# Designing a nanobody against a Sorangium TIGR00266 family protein

The target is a TIGR00266 family protein from Sorangium.

Target sequence: MQVNLLYRPSQALAQCWLDPGERVFAESGALVGMSTNVRVETQSGGIMSGLKRMLAGESFYRNAFAAQGGRGEVLFATPLSGDMAVLEVGDRQWCVQSSAYVASSPDVEVRTRSSGLRGFFSGAGLFALETAGQGQMIIGAFGALEELEVRGHVVIDTGHIAAWESTLACRIGKNTSTWLGTWLSGEGLVCHVEGNGSLWVQSRNAGRYGAAIGARLAPRQP

Starting nanobody, numbered sequentially rather than by an antibody scheme: EVQLVESGGGLVQPGGSLRLSCAASGFTISNYIMAWFRQAPGKEREFVAESDTSGNTGYGASVVGRFTMSRDDSKNTVYLQMNSLRAEDTAVYYCAAAVPIRPYVFQLYWGQGTLVTVSS

Predicted structure:
């Protein structure tokens, strides 16, 4: 699979070129367009929500896109404006916020994290995914996307996390570890990241953006 | 090289007083949140006190009214004045700095700690 990231850094679009018979897996809402020779493959003949699969304890739901009869093109974007990155999976494995996952090559497995961080983003309807296997994964950000090197101990507002190396220990701070939460988010929810490895961050907070817009909308009718 | 070096720990009787110092090098404390934590054997690290960049201080519920944190930016040093000490204040006391990498990401630096023992 050949990946080109177009219109970076503000409005990135992932262009995936597939050899005949090659597949790419993607989050169901990521598709922008595809060539006429690309087939969408779904399990059980329909699309199930990622939340429903997560509650059932299964793998994270993804659509497959397969090229037929020739080279295929598939275009992906995130619903919020921002940058993208291609992460190599193999010697390095990643944890990724569910909203930051865009697409991956066939031998990259993506599963909901089974413990420790299961409720990490649950207040926003988000969750953590973990990679296995080998290949490429595309992540997207709200706003700018940046790789930070963690050495020792870093504290981050949970709304600004995109991805991190699975070797890093991440935990939500409560009692003593919430002392910086007021300074970072104003809500006291932070992640303590410890170890040595990469942490991918986004410059904007989707939850805060949603709250700001929601406060200006008319109340919904029942 | 960022370093935080605590000093002033020791043995003290209940009701006594002790002053801890934390000398910082490799950065200037005037622009960063500085804090004290403590860890008793077998327990999780507990927040004790903080001092923000504007000089405002905050304290953990277990020490409020007894401990006072101050900073001397000219000496690049923070202090923890501990009064009315109790046996439950026995712990290793750590100095910490929160250094912003971004408005939403802080690098934490920790000192090696200084032991405070409150015993008759």
């Amino acid at each position: 699979m050949q990946v080109n990231l177009l219109y970076r850094p503000s409005q990135a679009l992932a262009q995936c070129w597939l050899d005949p018979g090659e597949r790419v897996f993607a989050e169901s809402g990521a598709l922008v367009g595809m060539s006429t020779n690309v087939r969408v493959e779904t399990q059980s003949g329909g699309i199930m929500s990622g939340l429903k699969r997560m509650l059932a304890g299964e793998s994270f739901y993804r659509n497959a896109f397969a090229a037929q009869g020739g080279r295929g093109e598939v275009l992906f974007a995130t619903p919020l404006s921002g940058d993208m990155a291609v992460l190599e999976v193999g010697d390095r494995q990643w944890c990724v916020q569910s909203s930051a996952y865009v697409a991956s090559s066939p031998d990259v497995e993506v599963r909901t994290r089974s413990s420790g961080l299961r409720g990490f983003f649950s207040g926003a309807g988000l969750f953590a995914l973990e990679t296995a296997g080998q290949g490429q994964m595309i992540i997207g950000a709200f706003g700018a996307l940046e790789e930070l090197e963690v050495r020792g101990h870093v504290v981050i507002d949970t709304g600004h996390i995109a991805a991190w190396e699975s070797t890093l220990a991440c935990r939500i701070g409560k009692n003593t570890s919430t002392w910086l939460g007021t300074w970072l988010s104003g809500e006291g929810l932070v992640c303590h990241v410890e170890g040595n490895g990469s942490l991918w961050v986004q410059s904007r907070n989707a939850g805060r953006y949603g709250a700001a817009i929601g406060a200006r909308l008319a109340p919904r009718q029942p | 090289e960022v370093q935080l070096v605590e000093s002033g720990g020791g043995l003290v009787q209940p009701g006594g007083s002790l002053r801890l110092s934390c000398a910082a090098s490799g950065f200037t404390i005037s622009n960063y949140i500085m804090a004290w934590f403590r860890q008793a054997p077998g327990k999780e690290r507990e927040f004790v006190a903080e001092s923000d960049t504007s000089g405002n201080t905050g304290y953990g519920a277990s020490v409020v009214g007894r401990f006072t944190m101050s900073r001397d930016d000219s000496k690049n040093t923070v202090y923890l004045q501990m009064n009315s000490l109790r046996a439950e204040d026995t712990a290793v006391y750590y100095c910490a700095a929160a250094v912003p990498i971004r408005p939403y990401v802080f690098q934490l630096y920790w000192g090696q700690g200084t032991l405070v023992t409150v015993s008759s």

All structures and binding effects here are computed predictions, not measurements.

1. Does Y104R strengthen the binder's predicted hold on the target? Result: No, modelled binding gets weaker. Y104, in the binder's CDR3 loop, rests against target H160, V201 and S203 and shares a backbone hydrogen bond with D157. Arginine trades that bond for a salt bridge and touches target H160 and L184, but leaves V201 and S203 and sits near the target's positive R208. Lost packing and charge repulsion probably outweigh the salt bridge. The starting design remains the current lead.

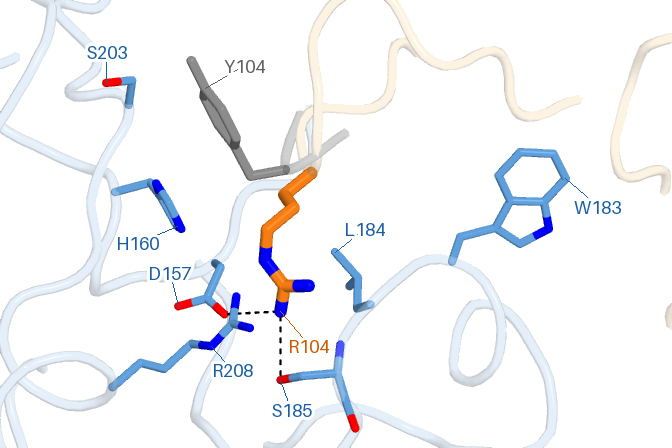
Y104R near target D157, H160 and R208, with the old side chain gray, the new one orange and target residues blue. These views use one predicted model apiece and draw its polar contacts as dashes; the text follows the consensus of the predictions, so the two can differ.

2. How does R102K+V105R+F106Y+L108Q look for binding? Result: Very poor; predicted binding deteriorates sharply. In the current lead's CDR3, R102 forms a salt bridge with target E146, while V105, F106 and L108 cover hydrophobic target residues, including L148, L180 and W179 respectively. The variant cannot be placed reliably on the target and is dropped. Putting polar groups on these greasy surfaces is a plausible cause, though no single replacement can be blamed.

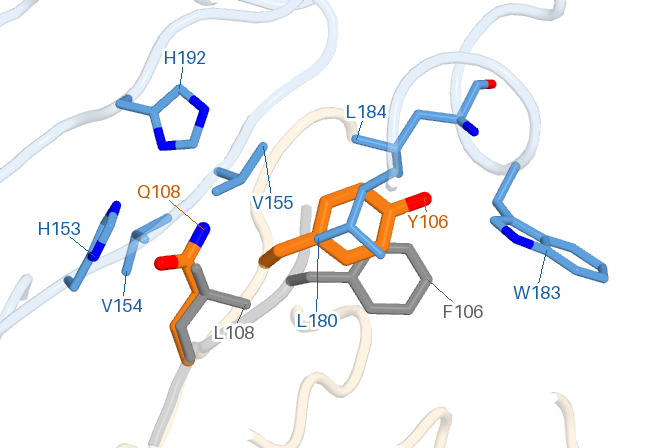
F106Y and L108Q laid onto the current lead's pose, near target H153, V155, L180 and L184.

3. Will the target be bound less tightly after I33W+L108R? Result: Yes, far less tightly in the prediction. Binder I33, in CDR1, touches target W179 and W183, and binder L108 lies against target H153, V155 and W179. No dependable bound arrangement emerges for the variant. Tryptophan may crowd the site, or arginine may bring charge where it is hard to accommodate. Neither is kept.

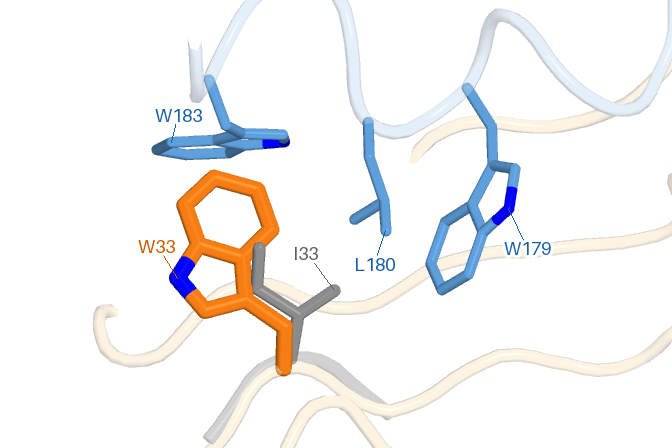
I33W superimposed on the current lead's pose, beside target W179, L180 and W183.

4. Is predicted binding preserved, improved, or reduced following D52G+P100R+Y104F+F106S? Result: Improved. In CDR3, R100 reaches target W183, where proline had no lasting contact. Binder F104 keeps the tyrosine's contacts and adds target I156. Binder S106 retains the backbone hydrogen bond to target V155 but gives up L180 and L184. Position 52, in CDR2, makes no consistent contact before or after. The new packing may explain the gain, but the credit belongs to the set. All four replacements enter the current lead.

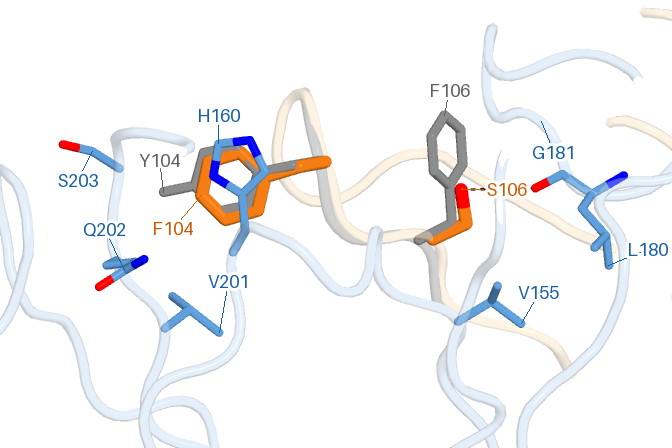
Y104F and F106S with target V155, H160, L180 and V201.

5. Should A97P+V105F be considered a downgrade from the current lead? Result: Yes, a large predicted downgrade. Binder A97, near the base of CDR3, only grazes target W179, while binder V105 nestles against target L148 and I156. The variant's placement is too uncertain to read contacts from. Proline could distort the loop, or phenylalanine could be too bulky for the valine's spot. The pair is discarded.

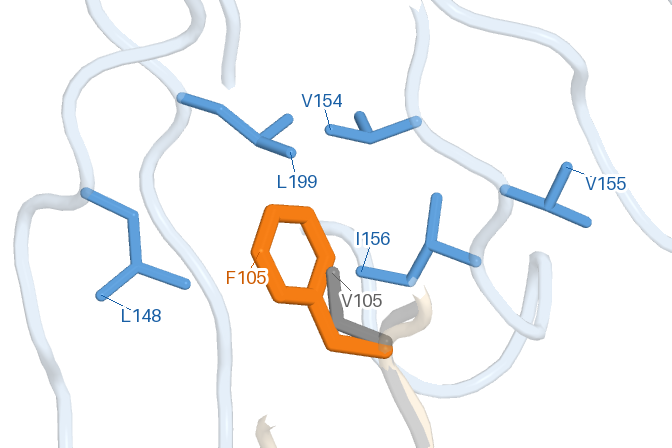
V105F with target L148, V154, I156 and L199.

6. In the computational model, does V105Q tighten or loosen the complex? Result: It loosens the complex greatly. This replacement alone leaves the binder without a trustworthy position on the target. Valine offers target L148 and I156 a hydrocarbon surface, and glutamine's polar amide probably finds too little there to repay the cost of leaving water. V105 stays.

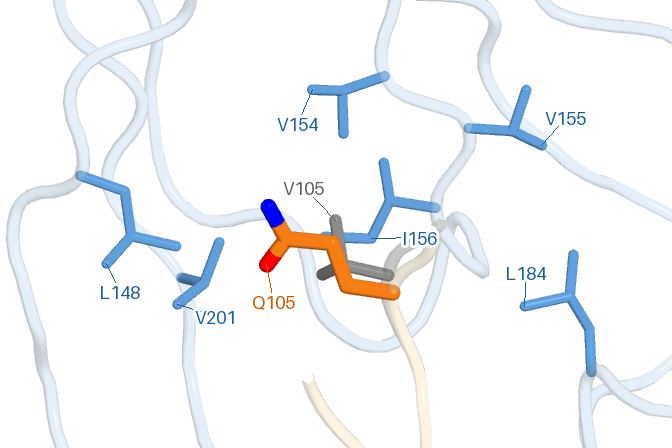
V105Q with target L148, V154 and I156.

7. Does I33L+F104R strengthen the binder's grip? Result: No, predicted binding gets weaker. Binder L33 keeps target W179 and adds W183. Binder R104 retains target D157 and H160 and hydrogen-bonds to the backbone of L184 and S185, but abandons I156, V201 and S203 and again approaches R208. The resemblance to variant 1 points toward the arginine, although L33 is not tested alone. The current lead stands.

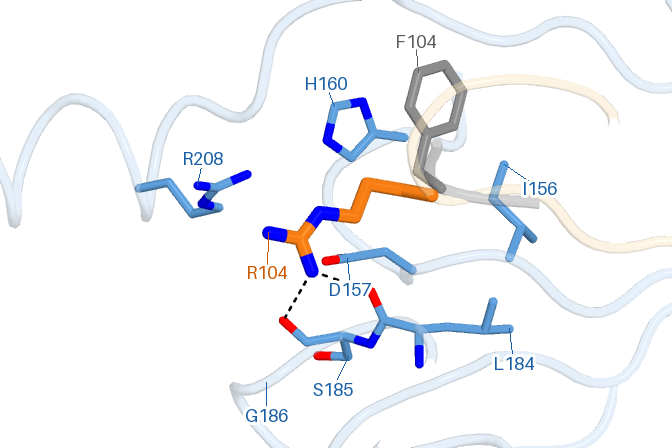
F104R with target D157, H160, L184, S185 and R208.

8. How does F104E look for binding? Result: Poor; computed binding deteriorates steeply. Glutamate still touches target H160 and V201, but loses I156, S203 and the backbone hydrogen bond with D157. A carboxylate seems a bad substitute for a ring on this partly hydrophobic patch, so neither charge appears to suit it. F104 is retained.

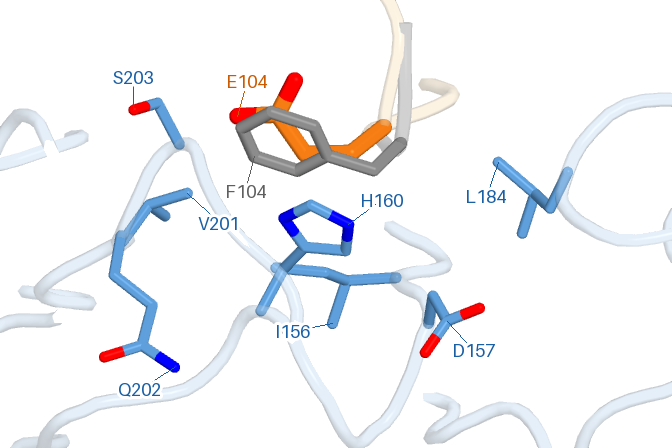
F104E with target I156, D157, H160 and V201.

9. Will the target be bound less tightly after G52D? Result: No, about equally tightly in the model. This restores the binder's original CDR2 residue, and neither glycine nor aspartate touches the target consistently. The gain in variant 4 therefore probably comes from among its CDR3 replacements. The current lead keeps G52.

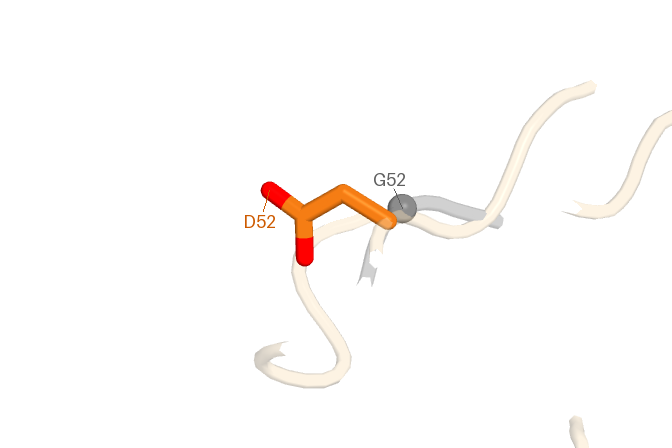
G52D, with no target residue close enough to draw.

10. Is predicted binding preserved, improved, or reduced following L108V? Result: Preserved. Late in CDR3, valine keeps leucine's backbone hydrogen bond to target H153 and its packing against H153 and W179, losing only V155. A smaller hydrophobic side chain apparently suffices. With no clear gain, L108 stays in the current lead.

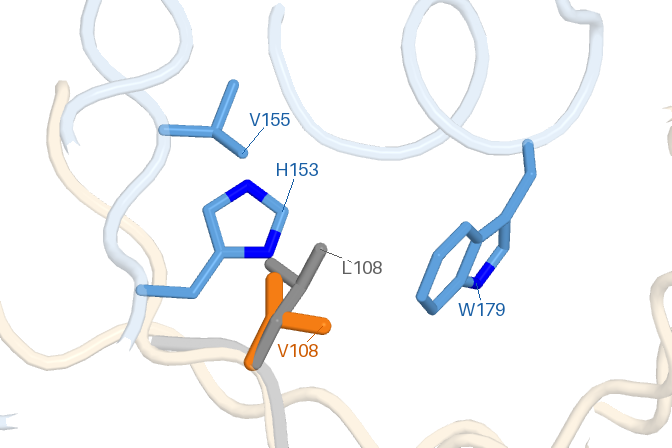
L108V with target H153, V155 and W179.

11. Should V105M be considered a downgrade from the current lead? Result: No, a predicted upgrade. Methionine keeps valine's contacts with target L148 and I156 and extends to V154, although binder R102 slips off target L148 and binder F104 off target S203. Being nonpolar and flexible, methionine may fill this patch in a way that polar glutamine or a rigid ring cannot. M105 is carried forward.

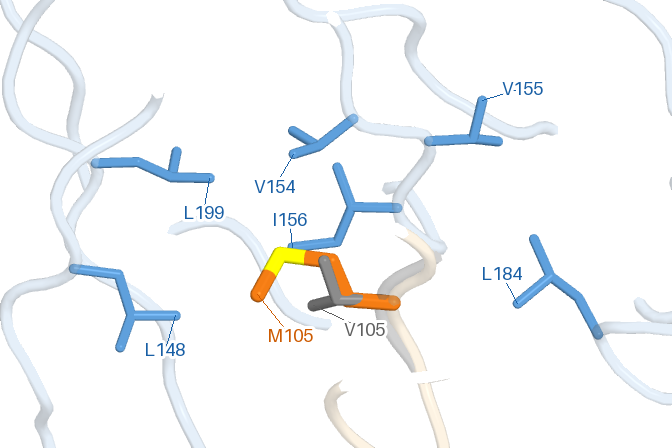
V105M with target L148, V154 and I156.

12. In the computational model, does A96I+V99W+R102H+F104M tighten or loosen the complex? Result: It loosens the complex. Along CDR3, I96 loses alanine's contact with target W179, and W99, like valine, merely brushes target W183. Binder H102 touches target L148 but turns the E146 salt bridge into a hydrogen bond. Binder M104 gains target Q202 and S203 while losing I156 and the D157 backbone bond. These losses may outweigh gains elsewhere, including a salt bridge from binder R45 to target E194, but the effects cannot be separated. None is adopted.

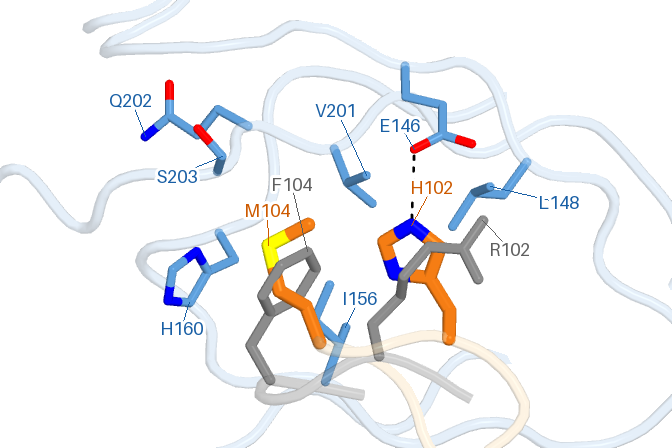
F104M and R102H with target E146, L148, I156 and H160.

13. Does S106F+L108V strengthen the binder's hold on the target? Result: Yes, it strengthens predicted binding. Binder F106 keeps serine's backbone bond to target V155 and its contact with W183, and recovers L180 and L184. Binder V108 holds target H153 and W179 but releases V155 and W183. Binder I33 and A98 also gain contact with target L180. Since L108V alone is neutral in an earlier background, the restored ring covering target leucines is the likelier source of the gain. Both replacements join the current lead.

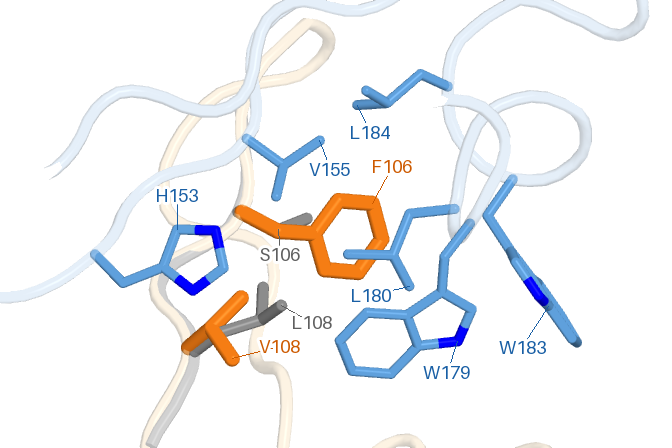
S106F and L108V with target W179, L180, W183 and L184.

14. How does E50D+F104N look for binding? Result: Very poor; modelled binding falls a long way. In CDR2, D50 preserves glutamate's hydrogen bond to target W179. Binder N104 keeps the backbone bond to target D157 and adds a hydrogen bond to H160, but loses I156 and V201. That lost hydrophobic packing is the more apparent cause, though E50D may contribute. The current lead is unchanged.

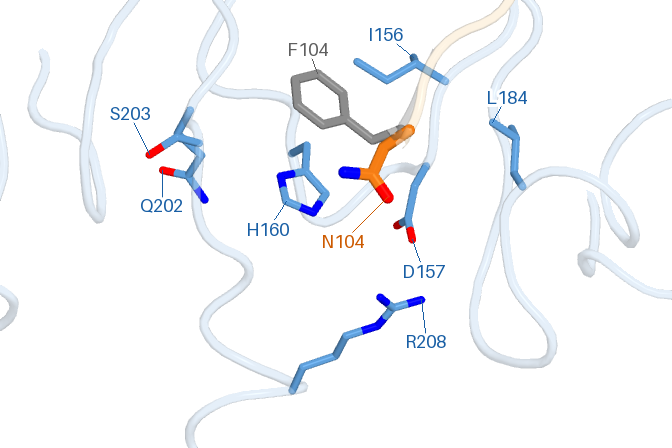
F104N with target I156, D157 and H160.

The best design overall is variant 13, which differs from the start by D52G+P100R+Y104F+V105M+L108V. It is predicted to bind far better than the starting nanobody, and its interface is modelled with confidence.

Final sequence: EVQLVESGGGLVQPGGSLRLSCAASGFTISNYIMAWFRQAPGKEREFVAESGTSGNTGYGASVVGRFTMSRDDSKNTVYLQMNSLRAEDTAVYYCAAAVRIRPFMFQVYWGQGTLVTVSS

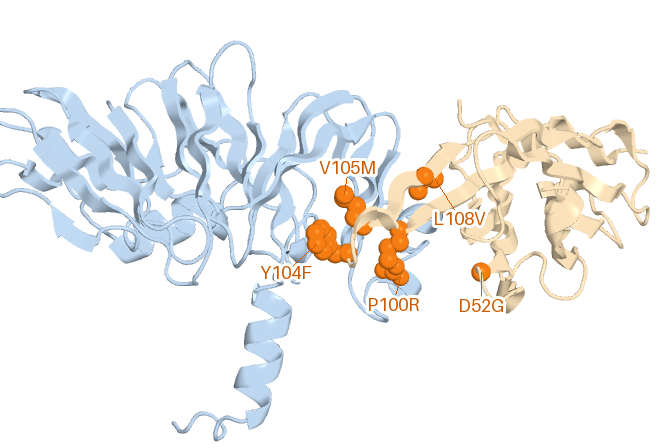
The whole final complex, with the target pale blue, the binder pale orange and side chains that differ from the start as orange spheres.

The predictions favor a CDR3 whose backbone pairs with the target strand at D157, V155 and H153, through binder positions 104, 106 and 108. They prefer an uncharged aromatic ring at 104, flexible nonpolar methionine at 105, probably phenylalanine at 106, and either leucine or valine at 108.

Around that core, the best model has binder R102 paired with target E146, while binder R100 and Q107 hydrogen-bond to the target backbone and binder W110 to target H153. Binder A35, F37, F47, E50, A96 and A98 surround target W179. None of these supporting contacts is tested alone.

The predictions argue most clearly against charge at binder position 104 and a polar side chain at 105. Asparagine at 104, phenylalanine at 105, polar or charged residues at 108, tryptophan at 33 and proline at 97 are also suspect, though seen only in combinations. On this target, extra hydrogen bonds and salt bridges do not appear to make up for lost hydrophobic packing.